Designing a nanobody against an Acidobacteriota nucleotidyl transferase domain protein

This site mixes exposed aromatic and aliphatic side chains with charged residues and backbone groups, so a binder must cover greasy surface without stranding polar atoms. The target is a polymerase nucleotidyl transferase domain-containing protein from Acidobacteriota, possibly just one domain of it.

Target sequence: MQDFILAKRAEIADLCRKHHVRRLSIFGSAVRGDFDPATSDIDLLVEFSPQQVSGYSKNFWALEDSIVRLFGRKVDLIAEGSIKNPYILRRIQEQRQQLYAA

Starting nanobody: QVQLQESGGGLVQAGGSLRLSCAVSGSIIDINLMGWYRQAPGKQREFVASIFSDGITDYRDSVKGRFTISRDNAKNTVYLQMNSLKPEDTAVYYCNARGFDSSEPLKVHHYWGQGTQVTVSS

Folding the sequences together gives this model.
């Protein structure tokens, strides 16, 4: 996991609590070591608390926007339950690293 | 290669209806999120509606109750039913998709269509 992400772990935890996140993980180039500081996006996998039912989509976008502002770069937030392809899901599960758990 | 093709735009009188369609084709293998954005002349592109793969939807407040987003996962197509149209809805409407494709399967990709014009006359 990239050092600049680890340096923001406390701020990530605060955002996750504010947005009712149960689990947040990172995957993609930021965990493989092929991250390009000039061009790479941060790919994040989110699972919200089951109690987060009202305003789900608004909360999702607000969380993504807040993380974009925190890192100053593009962030691609993906809800864990939205991935339907079993090959993609398995590959992500094998490489993901946890940033936050409630 | 992934392509998004919008259709269904046109000229309509205020109070009328239009249905936009956006078909996704190419090497796409999982589409997590689809949506519609719009851009009026001289303005920034703005969010209109989105739909997740599990059917959860979201709308810009000014279109809520008038617009309905839906998707057909078997056809990789998203729709925007626009009712009670107002001159303020006049814009180019862009389809957007976020997901995974076979060329780079552990990276999230964003795709945009070319846009379709919607003009609402008073």
């Amino acid at each position: 996991m990239q050092d600049f992400i680890l340096a923001k772990r406390a701020e990530i935890a605060d955002l996750c609590r504010k947005h009712h996140v149960r689990r947040l993980s990172i995957f993609g180039s930021a965990v493989r070591g092929d991250f390009d500081p000039a061009t790479s996006d941060i790919d994040l996998l989110v699972e919200f608390s089951p109690q987060q039912v009202s305003g789900y989509s608004k909360n999702f976008w607000a969380l993504e926007d807040s993380i974009v502002r925190l890192f100053g770069r593009k962030v691609d937030l993906i809800a864990e339950g939205s991935i339907k392809n079993p090959y993609i899901l398995r590959r992500i599960q094998e490489q993901r690293q946890q940033l936050y758990a409630a | 290669q992934v392509q998004l093709q919008e259709s269904g735009g046109g000229l309509v009188q205020a109070g009328g209806s239009l249905r936009l369609s956006c078909a996704v084709s190419g090497s796409i293998i999982d589409i997590n999120l689809m949506g519609w954005y719009r851009q009026a002349p001289g303005k920034q592109r703005e969010f209109v509606a989105s739909i997740f793969s599990d059917g959860i939807t979201d709308y810009r407040d000014s279109v809520k109750g008038r617009f309905t987003i839906s998707r057909d996962n078997a056809k990789n197509t998203v729709y925007l039913q626009m009712n009670s149209l107002k001159p303020e809805d006049t814009a180019v409407y862009y389809c957007n998709a976020r997901g995974f494709d076979s060329s780079e399967p552990l990276k999230v990709h964003h795709y945009w269509g070319q846009g379709t014009q919607v003009t609402v006359s008073s």

Every structure and binding effect here comes from computation, not experiment. Numbering is sequential along each chain, not by an antibody scheme. Each candidate is built on and compared with the template, the best design so far. Target residues are labelled as such; all others are the binder's.

1. Q: With S53Y in CDR2 and R98L in CDR3, is binding tightened or loosened? A: Loosened, by prediction. In the template, S53 hydrogen-bonds to the target's S82 backbone, while R98 lies against target W61 and I78, salt-bridges target E64 and bonds to the target's L77 backbone. Leucine cannot make those polar links, but the candidate has no reliable placement and neither replacement is isolated.

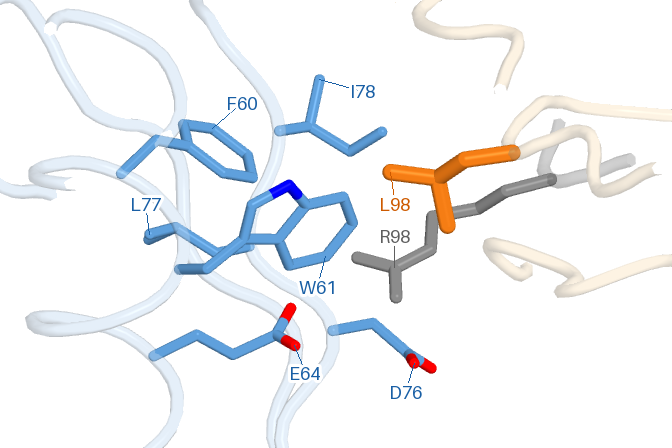
R98L, with the old side chain gray, the new one orange, and target residues including W61, E64 and L77 blue. Each close-up shows one of several predicted models, with close polar atoms joined by dashes; a bond that most other predictions lack is treated as absent in the text.

2. Q: How does T57V in CDR2 affect affinity? A: No discernible effect is predicted, and the template stays. Both residues hydrogen-bond to target S57 through their backbone, which probably makes the threonine hydroxyl dispensable.

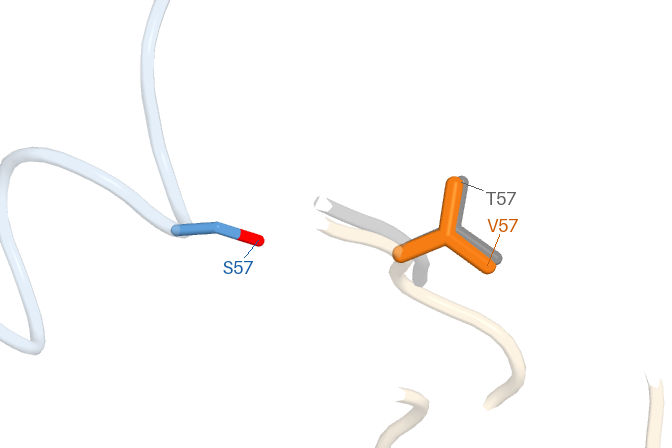
T57V beside target S57.

3. Q: Tighter or looser binding after V108I and H110Y in CDR3? A: Neither, as modelled, so neither is kept. I108 retains target D76 and I78 but loses target F27 and D43. Y110, like histidine, touches target K74 and hydrogen-bonds to target D76.

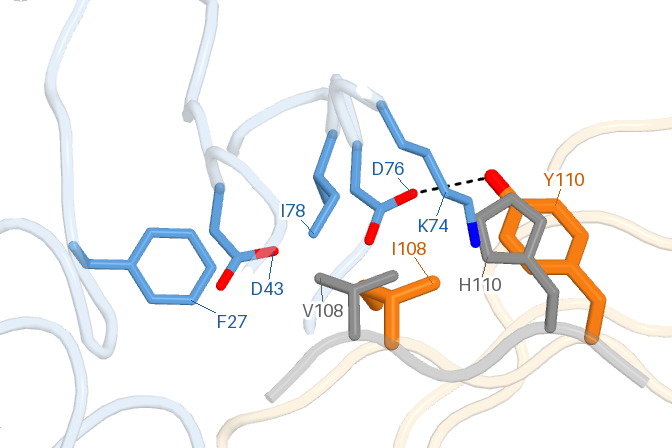
V108I and H110Y with target F27, D43, K74, D76 and I78.

4. Q: What is the binding consequence of I29F in CDR1 with D58I in CDR2? A: Enhanced binding is predicted, and this becomes the template. F29 keeps target I88 and adds target Y87; I58 keeps target S57 and adds target W61, which framework F47 now also meets. Broader hydrophobic coverage plausibly helps, though neither replacement can claim the credit alone.

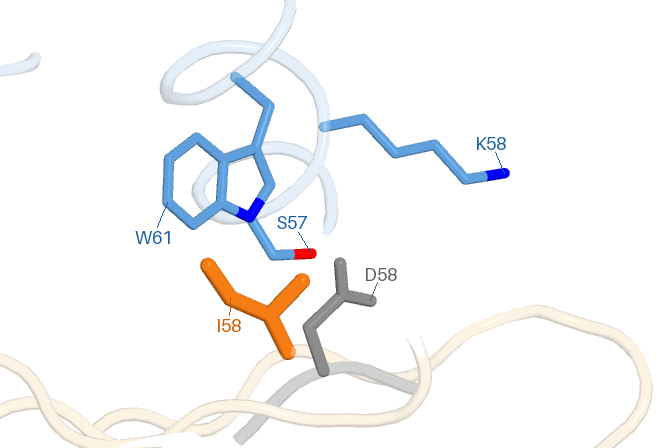
D58I with target S57, K58 and W61.

5. Q: Is the F52Y candidate, altered in CDR2, predicted to be the better binder? A: No, predicted far worse. F52 nestles among target Y56, F60, A79 and S82. The candidate cannot be placed with confidence; perhaps this niche has no room or partner for a hydroxyl.

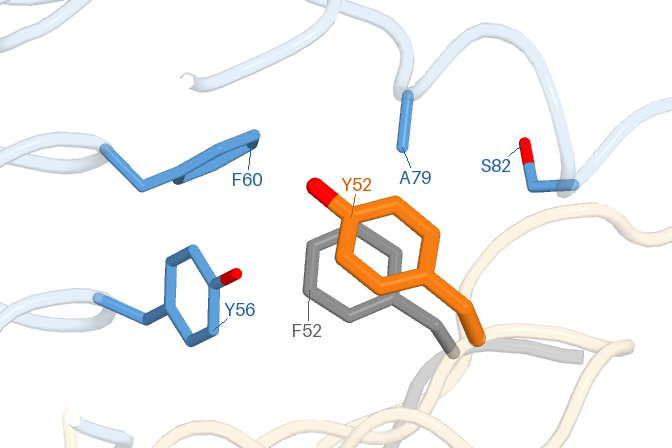
F52Y with target Y56, F60, A79 and S82.

6. Q: How does N32L in CDR1 fare compared with the template? A: It is computed to fare far worse. N32 rests against target I78 and S82, and no dependable arrangement emerges with leucine. A small polar amide may suit this spot, within reach of the target backbone.

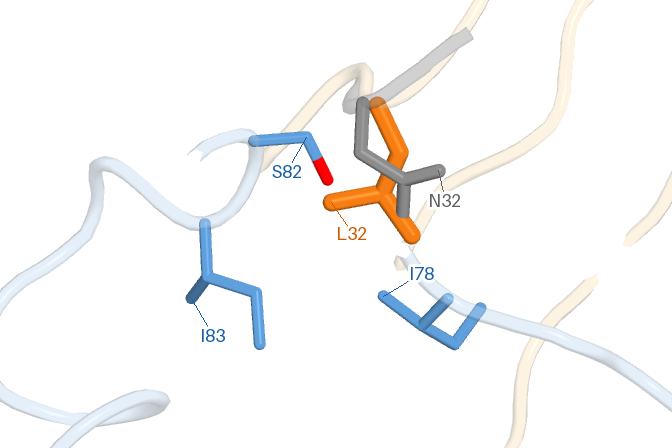
N32L with target I78, S82 and I83.

7. Q: With D30Y in CDR1, is binding tightened or loosened? A: Loosened, by the look of the model. D30 hydrogen-bonds to the backbone of target K84 and N85. Tyrosine bonds to target S82 and K84 instead and adds target I88, but N32 and L33 lose contacts, suggesting that its bulk disturbs the loop.

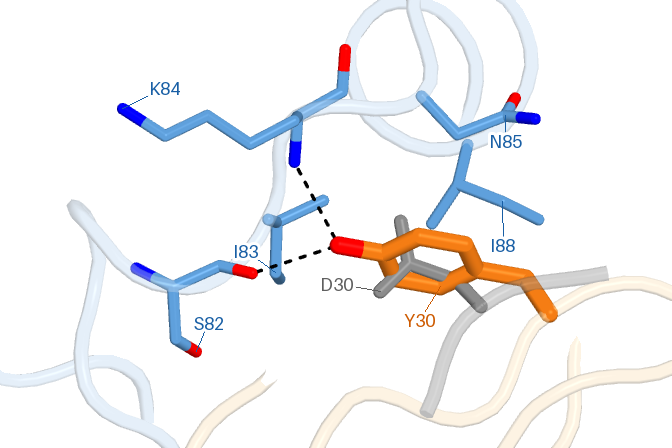
D30Y with target S82, K84, N85 and I88.

8. Q: What do T57D in CDR2 and D101E in CDR3 do to affinity? A: Predicted affinity decreases. Position 57 goes from grazing target S57 to a backbone hydrogen bond with it, and the previously unengaged position 101 brushes target I88. The cost may lie elsewhere: E104 loses its salt bridge to target R91, while P105 and L106 release target R32.

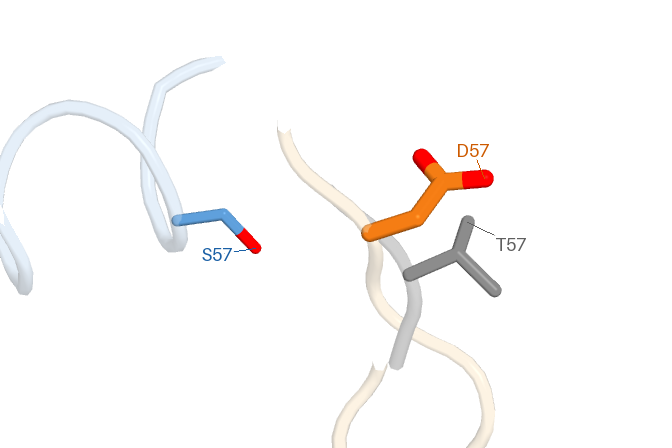
T57D beside target S57.

9. Q: Tighter or looser binding after H110N in CDR3? A: Tighter, by prediction, and N110 joins the template. Asparagine keeps the hydrogen bond to target D76 without histidine's packing against target K74 and D76, and V108 gains target D43. A compact donor may fit more easily, though the contacts do not fully explain the gain.

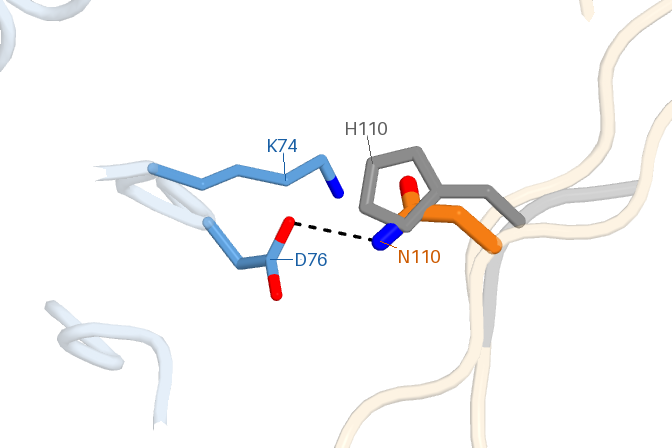
H110N with target K74 and D76.

10. Q: What is the binding consequence of S50K with I58V in CDR2? A: Greatly reduced binding is predicted, with no trustworthy pose. S50 only skims target W61, while I58 covers target S57, F60 and W61. Lysine may crowd this aromatic patch with a charge, or valine may cover too little of it.

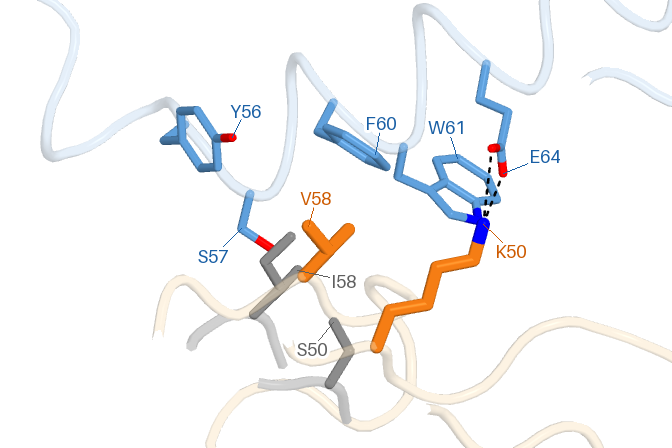
I58V and S50K with target S57, F60, W61 and E64.

11. Q: Is the D54N candidate, altered in CDR2, predicted to be the better binder? A: No, predicted comparable, and it is not kept. Either residue merely grazes target G81, S82 and K84, so this negative charge seems unimportant.

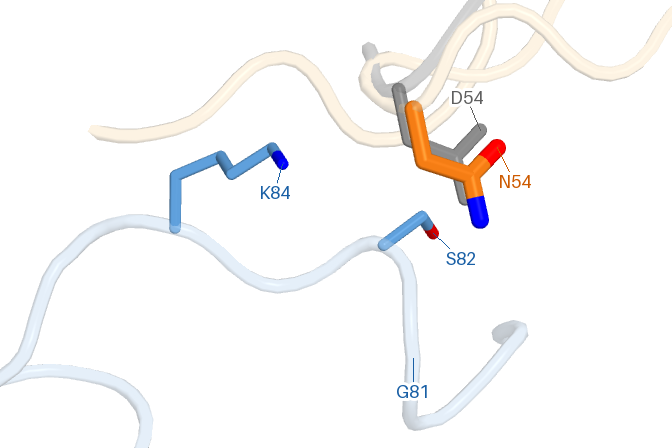
D54N with target G81, S82 and K84.

12. Q: How does I58N in CDR2 with R98K in CDR3 fare? A: Far worse, as computed. N58 keeps target S57 but gives up target F60 and W61. K98 holds target E64, L77 and I78, yet loses target W61 and the template's salt bridge to target D76. Either replacement could be responsible.

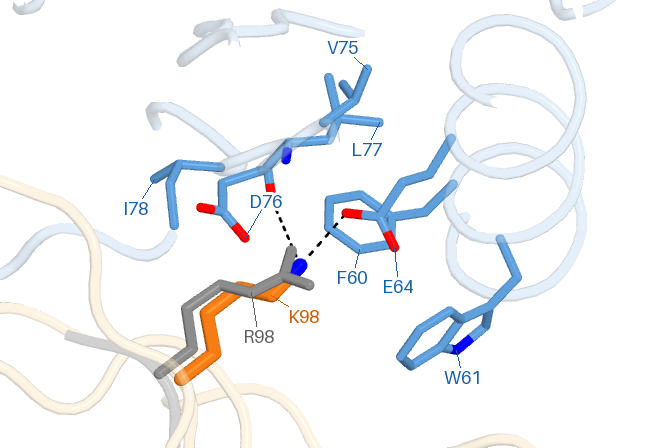
R98K with target W61, E64, D76, L77 and I78.

13. Q: With R98K alone, is binding tightened or loosened? A: Greatly loosened, the model suggests. Lysine here salt-bridges target E64 and D76, as arginine does, but loses target W61 and I78 and the bond to the target's L77 backbone. Charge alone appears insufficient; arginine's flat guanidinium group can probably serve more partners at once.

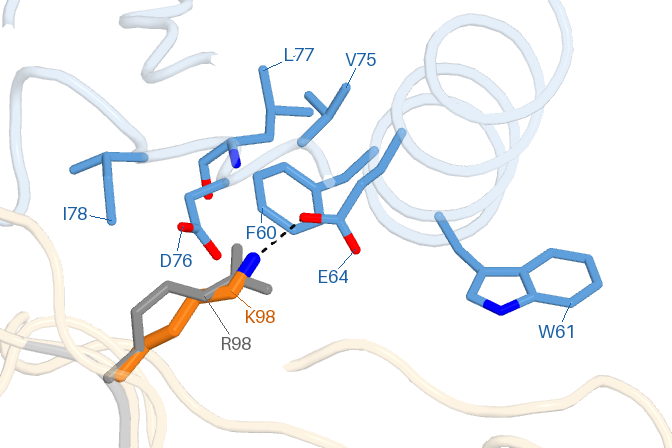
R98K among target W61, E64, D76, L77 and I78.

14. Q: How do N32F in CDR1 and S103D in CDR3 affect affinity? A: Predicted affinity falls sharply. F32 touches target I78 and S82 but lacks asparagine's hydrogen bond to the latter's backbone, and R98 loses target L77 and I78. Position 103, previously free, just reaches target R91. Crowding by the ring is plausible, but its effect is not isolated.

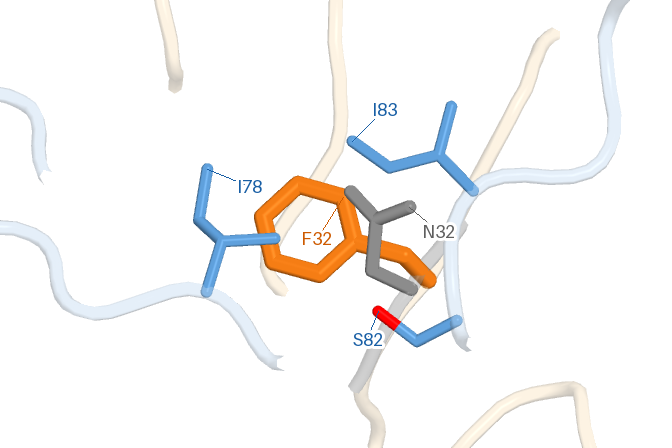
N32F with target I78, S82 and I83.

15. Q: Tighter or looser binding after P105R in CDR3? A: Looser, as modelled. Arginine keeps proline's contact with target R32, adding a backbone hydrogen bond there and a salt bridge to target D34. However, L106 loses its own bond to target R32, and V108 loses target D43. Proline's rigidity may matter more than the new ion pair.

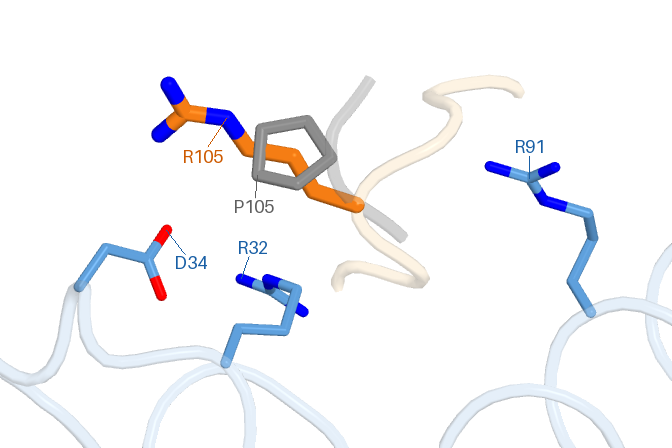
P105R with target R32, D34 and R91.

16. Q: What is the binding consequence of S53R in CDR2? A: Reduced binding is expected. Arginine still leans on target K84 but forfeits serine's hydrogen bond to the target's S82 backbone. A short hydroxyl probably fits better than a long cation beside that lysine.

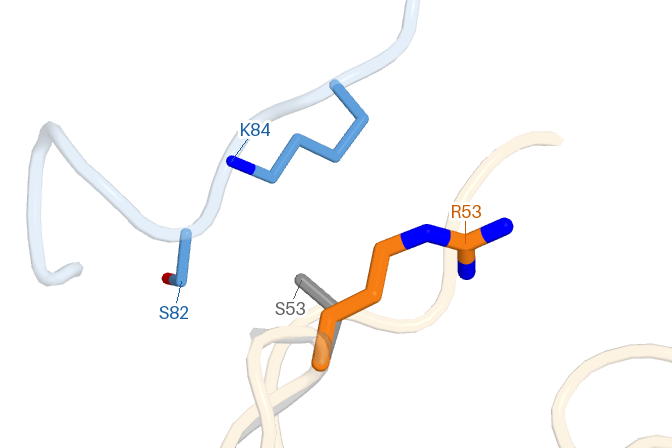
S53R with target S82 and K84.

17. Q: Is the candidate with Y59T in CDR2 and V108R in CDR3 predicted to be the better binder? A: No, predicted far worse, and its placement is uncertain. Y59 has no lasting target contact, whereas V108 sits among target F27, D43, D76 and I78. Arginine may be too large there despite the nearby acids, though Y59T could also contribute.

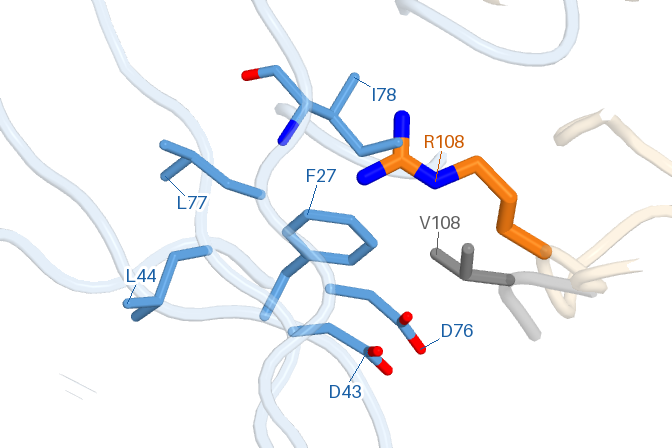
V108R laid onto the template's pose, with target F27, D43, D76 and I78.

18. Q: How does D30A in CDR1 with R98S in CDR3 fare? A: It is predicted to fare far worse, without a credible binding geometry. Alanine cannot reproduce D30's bonds to the backbone of target K84 and N85, nor serine R98's salt bridges to target E64 and D76. Both losses may count.

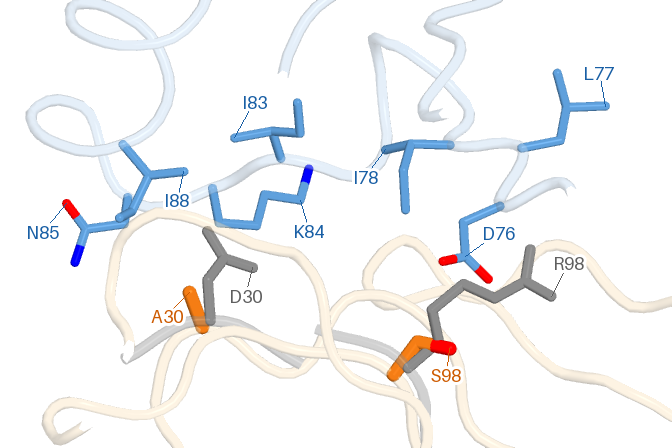
R98S and D30A laid onto the template's pose, with target D76, L77, K84 and N85.

The best design overall is candidate 9, carrying I29F, D58I and H110N. It is predicted to bind far better than the starting nanobody, with moderate confidence in its interface.

Final sequence: QVQLQESGGGLVQAGGSLRLSCAVSGSIFDINLMGWYRQAPGKQREFVASIFSDGITIYRDSVKGRFTISRDNAKNTVYLQMNSLKPEDTAVYYCNARGFDSSEPLKVHNYWGQGTQVTVSS

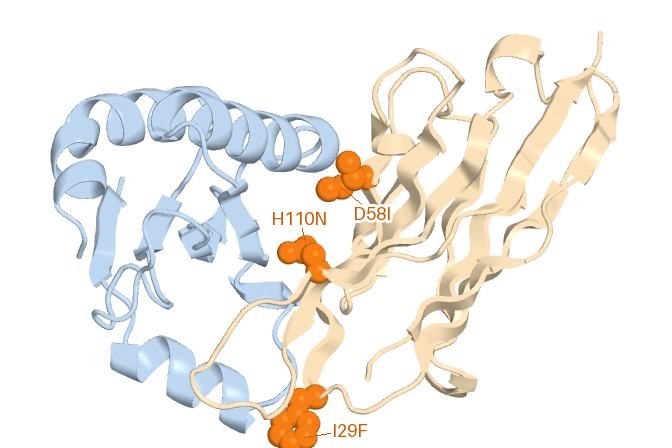
The final complex, with the target pale blue, the binder pale orange and side chains that differ from the start as orange spheres.

The predictions favor hydrophobic cover over two target patches. L33, F47, F52 and I58 surround target F60 and W61, while F29, F100 and L106 meet the region around target I88 and I92. Arginine at 98 joins packing to salt bridges with target E64 and D76, a combination lysine does not match. Compact polar side chains supply hydrogen bonds: D30, N32 and S53 to the backbone between target S82 and N85, and N110 to target D76.

The predictions disfavor a hydroxyl on F52, larger hydrophobic residues at 32, tyrosine at 30, and arginine at 53 or 105. Paired replacements also caution, less firmly, against long cations at 50 or 108 and against shrinking I58. T57V and D54N appear tolerated. On this target, a new contact often fails to pay when neighbouring residues lose theirs.